The target is an HTH HARE-type domain-containing protein from Eubacteriales.

Target sequence: MHLYFHTNTEMALYYIKALLRDGDEHPMSEIYDYVMENCKGHAVMGEPMRATVISSALWRLANTDGSGYCRLRRGVYQMGDPKKTMKETPSLYERAIRIVSRAERELAGSFYVNLDQGMDLKTSIEAQKTGREVLDKLGQIKAELAAMHQEFTNEMECGQDQRSGMSMEL

Starting minibinder: GIEFFFDKKQMREVIQYVEENPNVTRKELIDYQFEVMDDDAPNYTEIVVEDSDSVADTIRKIRQQL

The predicted pose of the binder on its target:
Amino acid sequence: MHLYFHTNTEMALYYIKALLRDGDEHPMSEIYDYVMENCKGHAVMGEPMRATVISSALWRLANTDGSGYCRLRRGVYQMGDPKKTMKETPSLYERAIRIVSRAERELAGSFYVNLDQGMDLKTSIEAQKTGREVLDKLGQIKAELAAMHQEFTNEMECGQDQRSGMSMEL
Amino acid sequence: GIEFFFDKKQMREVIQYVEENPNVTRKELIDYQFEVMDDDAPNYTEIVVEDSDSVADTIRKIRQQL
Repeated sequence: MHLYFHTNTEMALYYIKALLRDGDEHPMSEIYDYVMENCKGHAVMGEPMRATVISSALWRLANTDGSGYCRLRRGVYQMGDPKKTMKETPSLYERAIRIVSRAERELAGSFYVNLDQGMDLKTSIEAQKTGREVLDKLGQIKAELAAMHQEFTNEMECGQDQRSGMSMEL
Repeated sequence: GIEFFFDKKQMREVIQYVEENPNVTRKELIDYQFEVMDDDAPNYTEIVVEDSDSVADTIRKIRQQL
């Protein structure tokens, strides 16, 4: 299971796809950071990864039919079928869940990076406890939002079928 | 540093953004620069934003290319 890349474009595509697999919206700044971090110390044919390569790879994904990736708007990319009609903005609940999920990813990295920076043992233990508690609370908020989203969705579907309740005879 | 590629229209757009948002943070400006760079640009100039560059430093670099 060795990763072999013949070009920086191939490497950028691999990491872009790895990031976008979560199905969330990803701004180019996040994509850039992710790709650059994972390519750190790599040089394909002696050439380091560059922002233009990442930008070109994103353009290629968004403009290749059947790729499974799309440009949602200026500087924002997502895994998804570009042939689906872009509906209204995601519901308030969907946006909130995505924001919390993004916060969980960013904070998890931050809490554990402090351990690697040579903090004393007492401070490291307290940081891990705090990080765990914060992540648990974010998970609870996300679960509550998901439950509210499901209840809201059920109400919308029931509201659309109001007349079906009047025809339940026999 | 981060290597941004802007044409003159994009450079003016970035400058205007900071002028309209004087409290913009360095991170917010970088995020906006990535958004602007996503436009197609046939004739662009490289603008390198270093980790030490402030918002003012970045704008100065951009103005120097106009």

All structures and binding changes described here are computed predictions, not lab measurements.

What does D39M do to the starting design, our first parent? Asp39, in the binder's second helix, forms a salt bridge with the target's Arg74.

Prediction: The variant is expected to be a far weaker binder. It cannot be placed reliably on the target, probably because methionine has no charge to pair with the arginine.

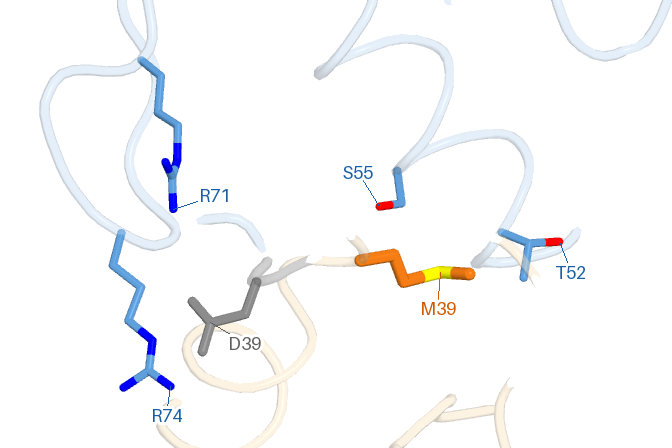
D39M laid onto the parent's pose near target Thr52, Ser55, Arg71 and Arg74, with the old side chain gray, the new one orange and target residues blue. Here and below, any dashes link polar atoms that lie close in one sampled model; the text follows the consensus of the predictions, so the two can differ.

What about D39N? This swaps the same Arg74-pairing aspartate for its neutral amide counterpart.

Prediction: Predicted affinity is much lower, and the binding mode is uncertain. Asparagine keeps the size and can still hydrogen bond, which points to the negative charge as the feature that matters.

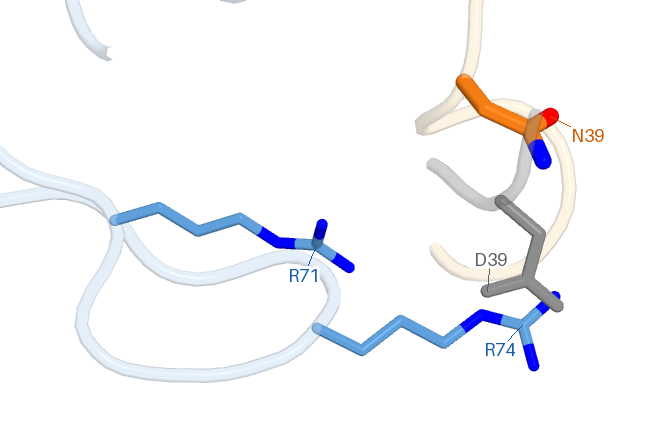
D39N beside target Arg71 and Arg74.

How does M37I fare? Met37, also in the binder's second helix, only grazes target Met28.

Prediction: The edit is expected to reduce affinity, so Met37 stays. No dependable pose emerges, and so light a contact explains little, though isoleucine's branch near the backbone may fit this helix less well.

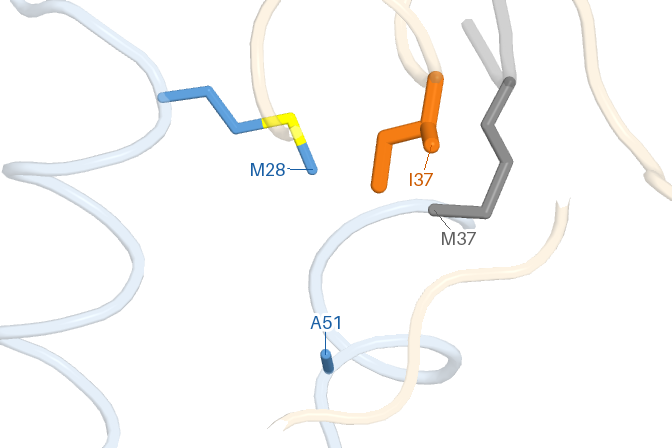
M37I with target Met28 and Ala51.

What happens with E3P? Glu3, on the binder's first strand, makes a salt bridge to target Arg50.

Prediction: This variant is predicted to bind far worse, with no clear placement on the target. Proline removes both the charge and a backbone NH, so it may cost the salt bridge and disturb the strand together.

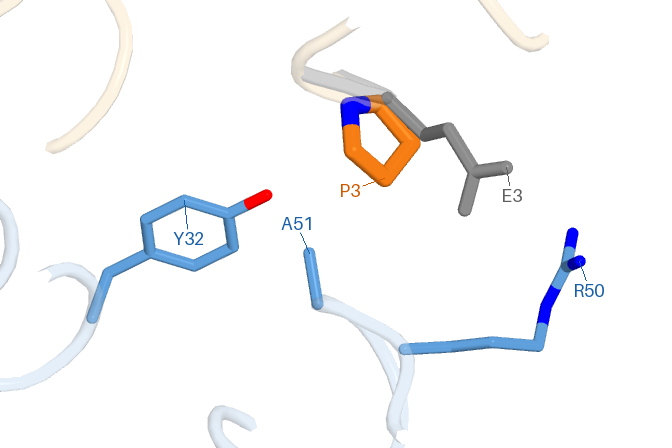
E3P laid onto the parent's pose near target Tyr32, Arg50 and Ala51.

What does D40Q change? Asp40 sits in the loop after the binder's second helix and has no lasting contact with the target.

Prediction: The edit is expected to enhance affinity, and this variant becomes the parent. Gln40 hydrogen bonds to target Ser55 and rests against Trp59. Its extra length probably brings both within reach, and a neutral amide is easier than a carboxylate to place against an aromatic ring.

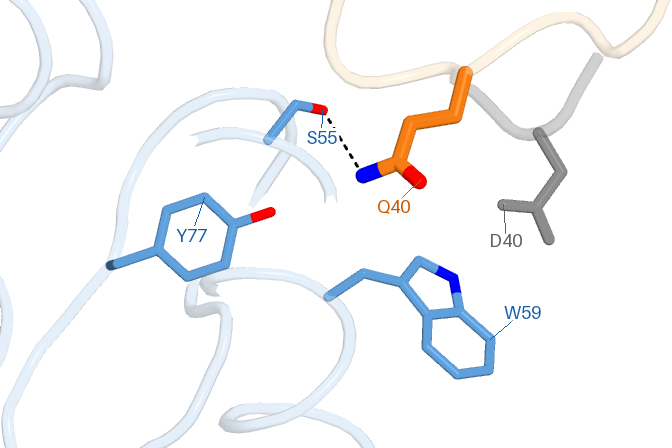
D40Q with target Ser55, Trp59 and Tyr77.

How does Q40S compare? It puts a short polar side chain in place of the glutamine that meets target Ser55 and Trp59.

Prediction: Predicted affinity is lower, and Gln40 is kept. Ser40 holds on to neither partner, suggesting that this position needs reach as well as polarity.

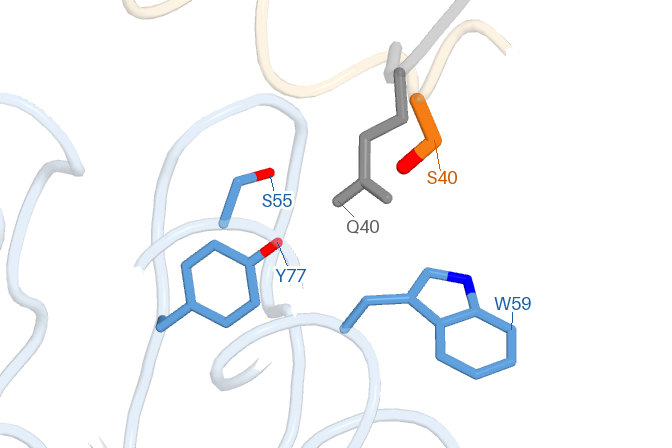
Q40S with target Ser55, Trp59 and Tyr77.

What is the effect of D39W? A large aromatic side chain replaces the binder aspartate that pairs with target Arg74.

Prediction: The edit is predicted to be severely damaging, and the complex cannot be modelled with confidence. Bulk may add to the trouble, but the loss of charge is what tryptophan shares with methionine and asparagine here.

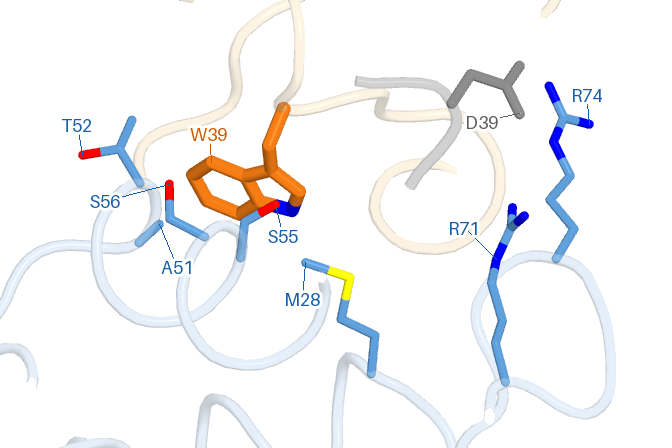
D39W laid onto the parent's pose among target residues including Thr52, Ser55, Arg71 and Arg74.

What about K27M? Lys27 lies in the binder's second helix and makes no consistent contact with the target.

Prediction: A much weaker binder is expected, with no trustworthy pose. The contacts do not explain this result. The lysine may matter to the binder's own fold or charge balance.

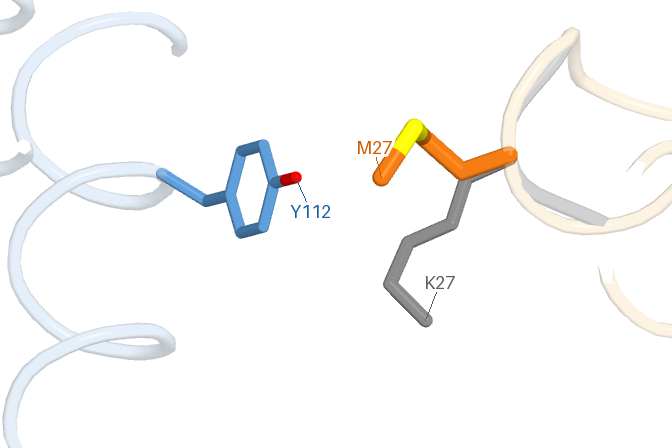
K27M laid onto the parent's pose, with target Tyr112.

How does M37L turn out? In the parent, Met37 lightly brushes target Met28 and Ala51.

Prediction: The variant is predicted to bind much worse, and its placement is unresolved. Leucine suits helices, so helix preference alone cannot account for both it and isoleucine. Both are branched, and the site may need methionine's slender, flexible chain.

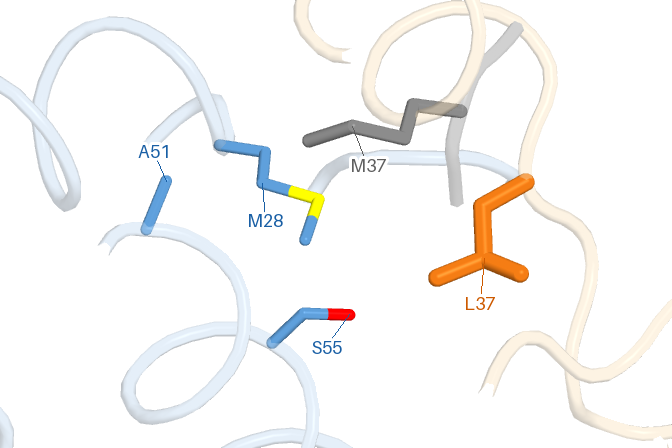
M37L with target Met28, Ala51 and Ser55.

What does E13D do? Glu13 extends from the binder's first helix to form a salt bridge with target Arg74.

Prediction: The edit is expected to reduce affinity sharply, leaving no reliable binding mode. Aspartate has the same charge but is one methylene shorter, so it probably falls short of the arginine.

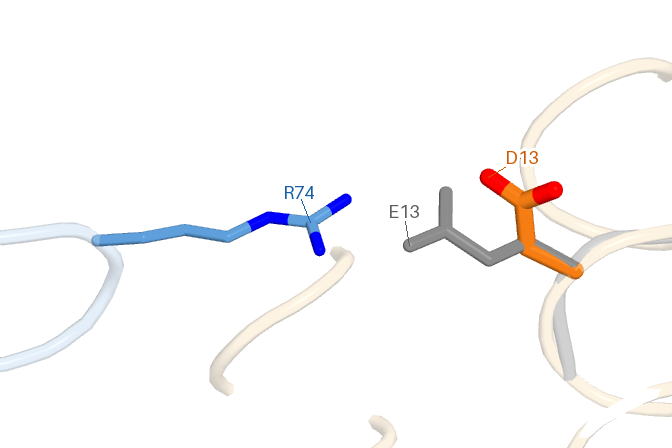
E13D laid onto the parent's pose beside target Arg74.

What happens with I30R? Ile30, in the binder's second helix, has no regular partner on the target.

Prediction: Predicted affinity is higher, and Arg30 joins Gln40 in the parent. The arginine forms a salt bridge with target Asp33, while binder Phe5 gains contact with target Ala51. A long, positive side chain seems to make use of an acid that isoleucine could neither reach nor complement.

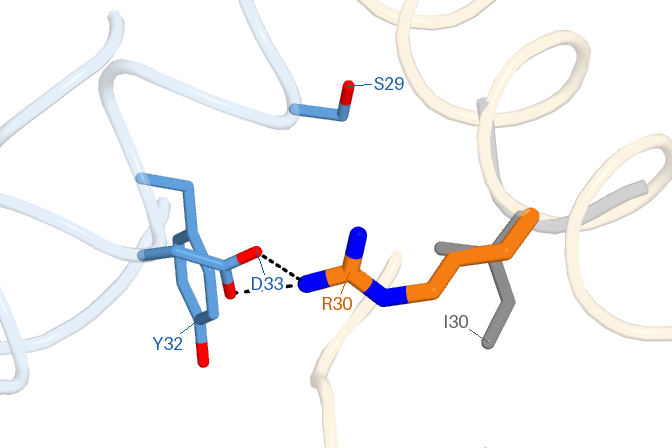
I30R with target Ser29, Tyr32 and Asp33.

How does E3Y fare? Tyrosine, a common strand residue, replaces the binder glutamate that pairs with target Arg50.

Prediction: This variant is expected to be a far weaker binder. Tyr3 finds no stable contact on the target. Since tyrosine and proline both do poorly, the missing acid is a likelier common cause than backbone strain.

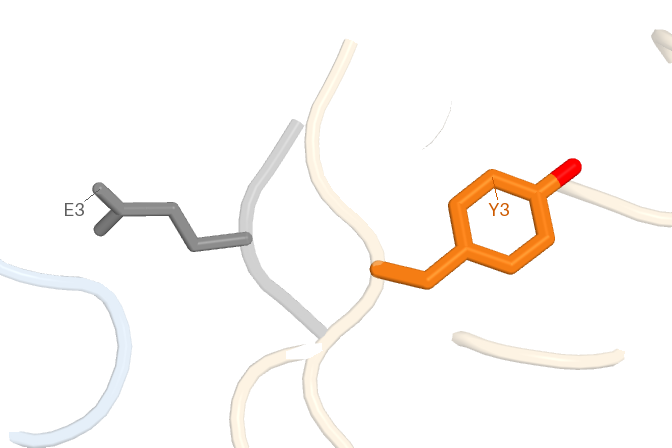
E3Y with the parent laid onto the variant's pose, and no target residue near enough to draw.

What does E35W change? Glu35, in the binder's second helix, lies against target Arg74 and hydrogen bonds to it through its own backbone.

Prediction: The variant is predicted to bind worse, so Glu35 remains. Trp35 keeps those interactions and adds a hydrogen bond to the arginine's backbone. Other contacts rearrange: binder Asp31 and Asp39 gain packing, but Phe5 leaves target Ala51, and binder Gln40 loses its bond to the backbone of target Ser55. Such losses, along with less negative charge near Arg74, may outweigh the gains.

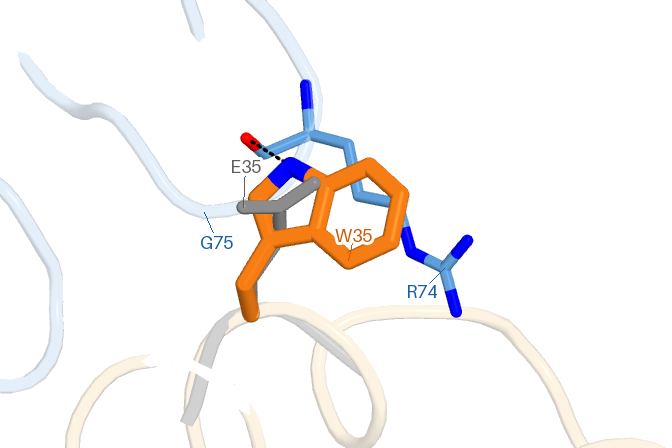
E35W with target Arg74 and Gly75.

What is the effect of D38T? From the binder's second helix, Asp38 nestles against target Met28, Gly75 and Tyr77. It also forms a salt bridge with Arg71 and hydrogen bonds to Tyr77 and the Gly75 backbone.

Prediction: Predicted affinity is far lower. Thr38 merely skims target Ser55, binder Glu35 loses its backbone bond to target Arg74, and binder Glu46 loses a salt bridge to target Arg50. A neutral hydroxyl apparently cannot replace a carboxylate at the center of this polar network.

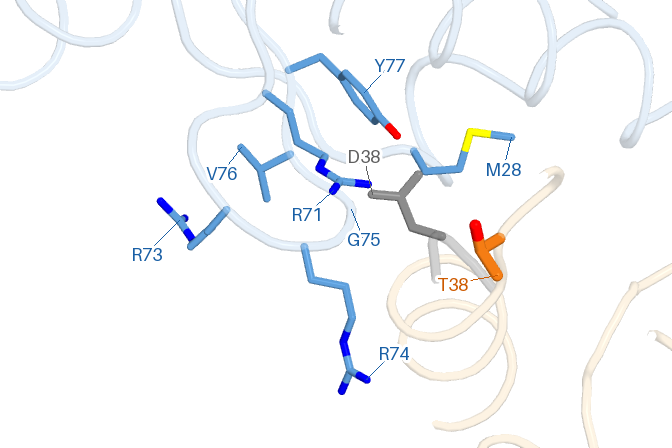
D38T among target residues including Met28, Arg71, Gly75 and Tyr77.

What about F34W? Phe34, in the binder's second helix, sets its ring against target Met28, Ser29 and Tyr32.

Prediction: The edit is predicted to be highly damaging, and no convincing pose is found. The larger indole may simply not fit a surface that accommodates a phenyl ring.

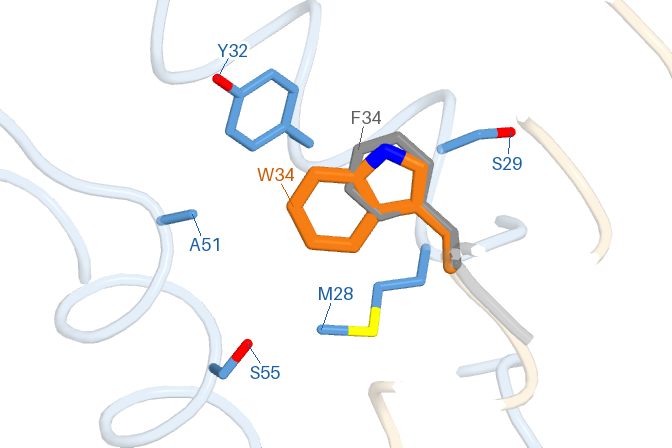
F34W with target Met28, Ser29, Tyr32, Ala51 and Ser55.

How does F5P turn out? Phe5, on the binder's first strand, touches target Ala51 and Thr52.

Prediction: The edit is predicted to be advantageous and is carried into the parent. Pro5 keeps the Thr52 contact, and binder Met37 now settles against target Ala51, although binder Glu35 gives up its backbone bond to target Arg74. Proline often disrupts strands, but here its compact, rigid ring may let the surfaces sit closer.

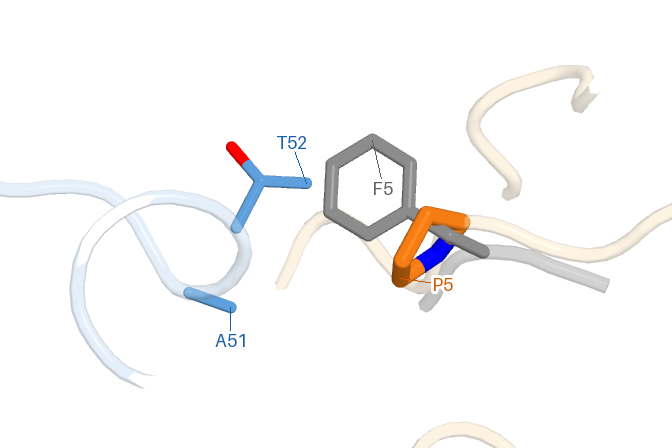
F5P with target Ala51 and Thr52.

What does P5K do? A long, charged side chain replaces the proline resting on target Thr52.

Prediction: A weaker binder is expected, and Pro5 stays. Lys5 still touches Thr52, and binder Asp39 and Gln40 gain polar contacts with target Arg71 and Ser55, respectively. However, binder Met37 comes away from target Met28 and Ala51, which fits the idea that proline supports this hydrophobic packing.

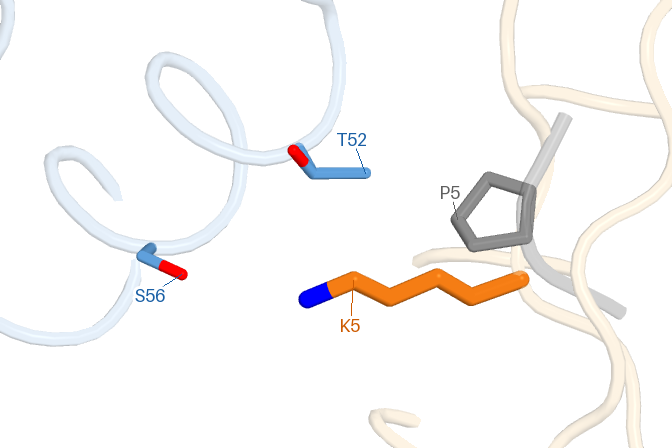
P5K with target Thr52 and Ser56.

What happens with E46I? Glu46, on the binder's second strand, has a salt bridge to target Arg50.

Prediction: The edit is predicted to be tolerated, with affinity about unchanged, and the parent is retained. Ile46 makes no persistent target contact, so this salt bridge seems to contribute little, as is common for ion pairs exposed to water.

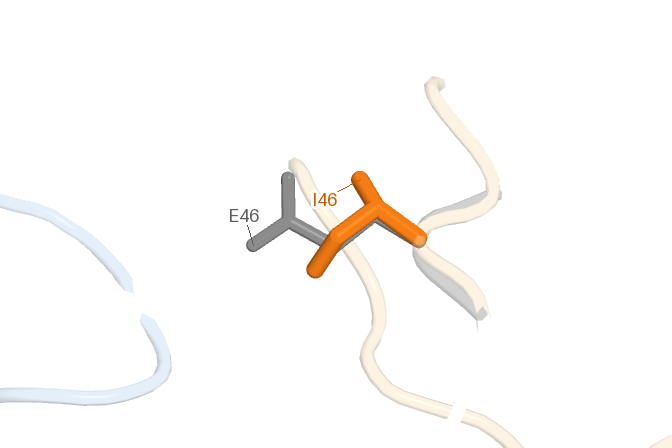
E46I with the parent laid onto the variant's pose, and no target residue close enough to show.

How does P42E fare? Pro42 lies in the loop after the binder's second helix, without a sustained target contact.

Prediction: The edit is expected to reduce affinity greatly. The binder shifts, bringing its Glu42 and Ala41 against target Trp59, while its Gln40 loses both Trp59 and the bond to the target's Ser55 backbone. Proline probably holds the loop in a shape that presents Gln40 to those partners.

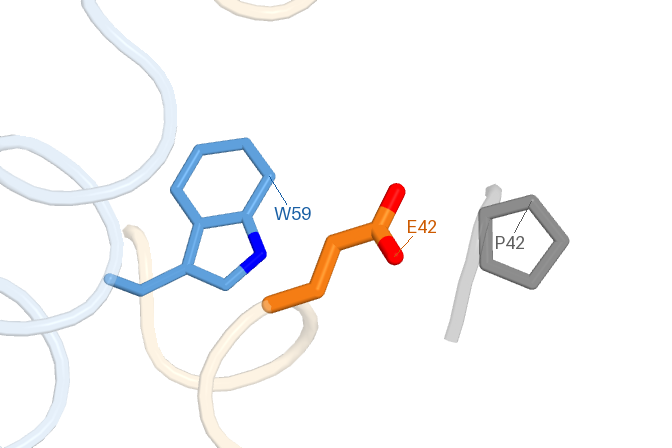
P42E beside target Trp59, with the parent laid onto the variant's pose.

The best design overall combines D40Q, I30R and F5P. It has a confidently modelled interface and is predicted to bind far better than the start.

Final sequence: GIEFPFDKKQMREVIQYVEENPNVTRKELRDYQFEVMDDQAPNYTEIVVEDSDSVADTIRKIRQQL

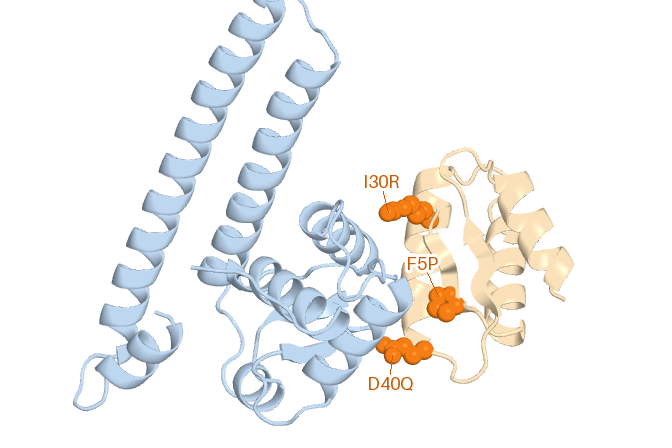
The final complex, with the target pale blue, the binder pale orange and the side chains changed from the start as orange spheres.

For this target, the predictions favor a binder that presents well-placed acids to its arginines. Binder Asp38 meets target Arg71, Gly75 and Tyr77, while binder Asp39 and the full-length side chain of Glu13 pair with target Arg74. Glutamate is also preferred at binder positions 35 and 3, although in the final model target Arg50 pairs with the more replaceable binder Glu46. Charge matching extends to binder Arg30, opposite target Asp33.

For packing, the predictions favor binder Phe34 against target Met28, Ser29 and Tyr32, an unbranched Met37 against target Met28 and Ala51, and a compact Pro5 on target Thr52. Binder position 40 does best with glutamine, neutral and long enough to reach target Ser55 and Trp59. The edits to avoid are those that neutralize or shorten the key acids, put tryptophan at 34 or 35, or add branching at 37. The predictions also favor keeping binder Lys27 and Pro42, even though neither steadily touches the target.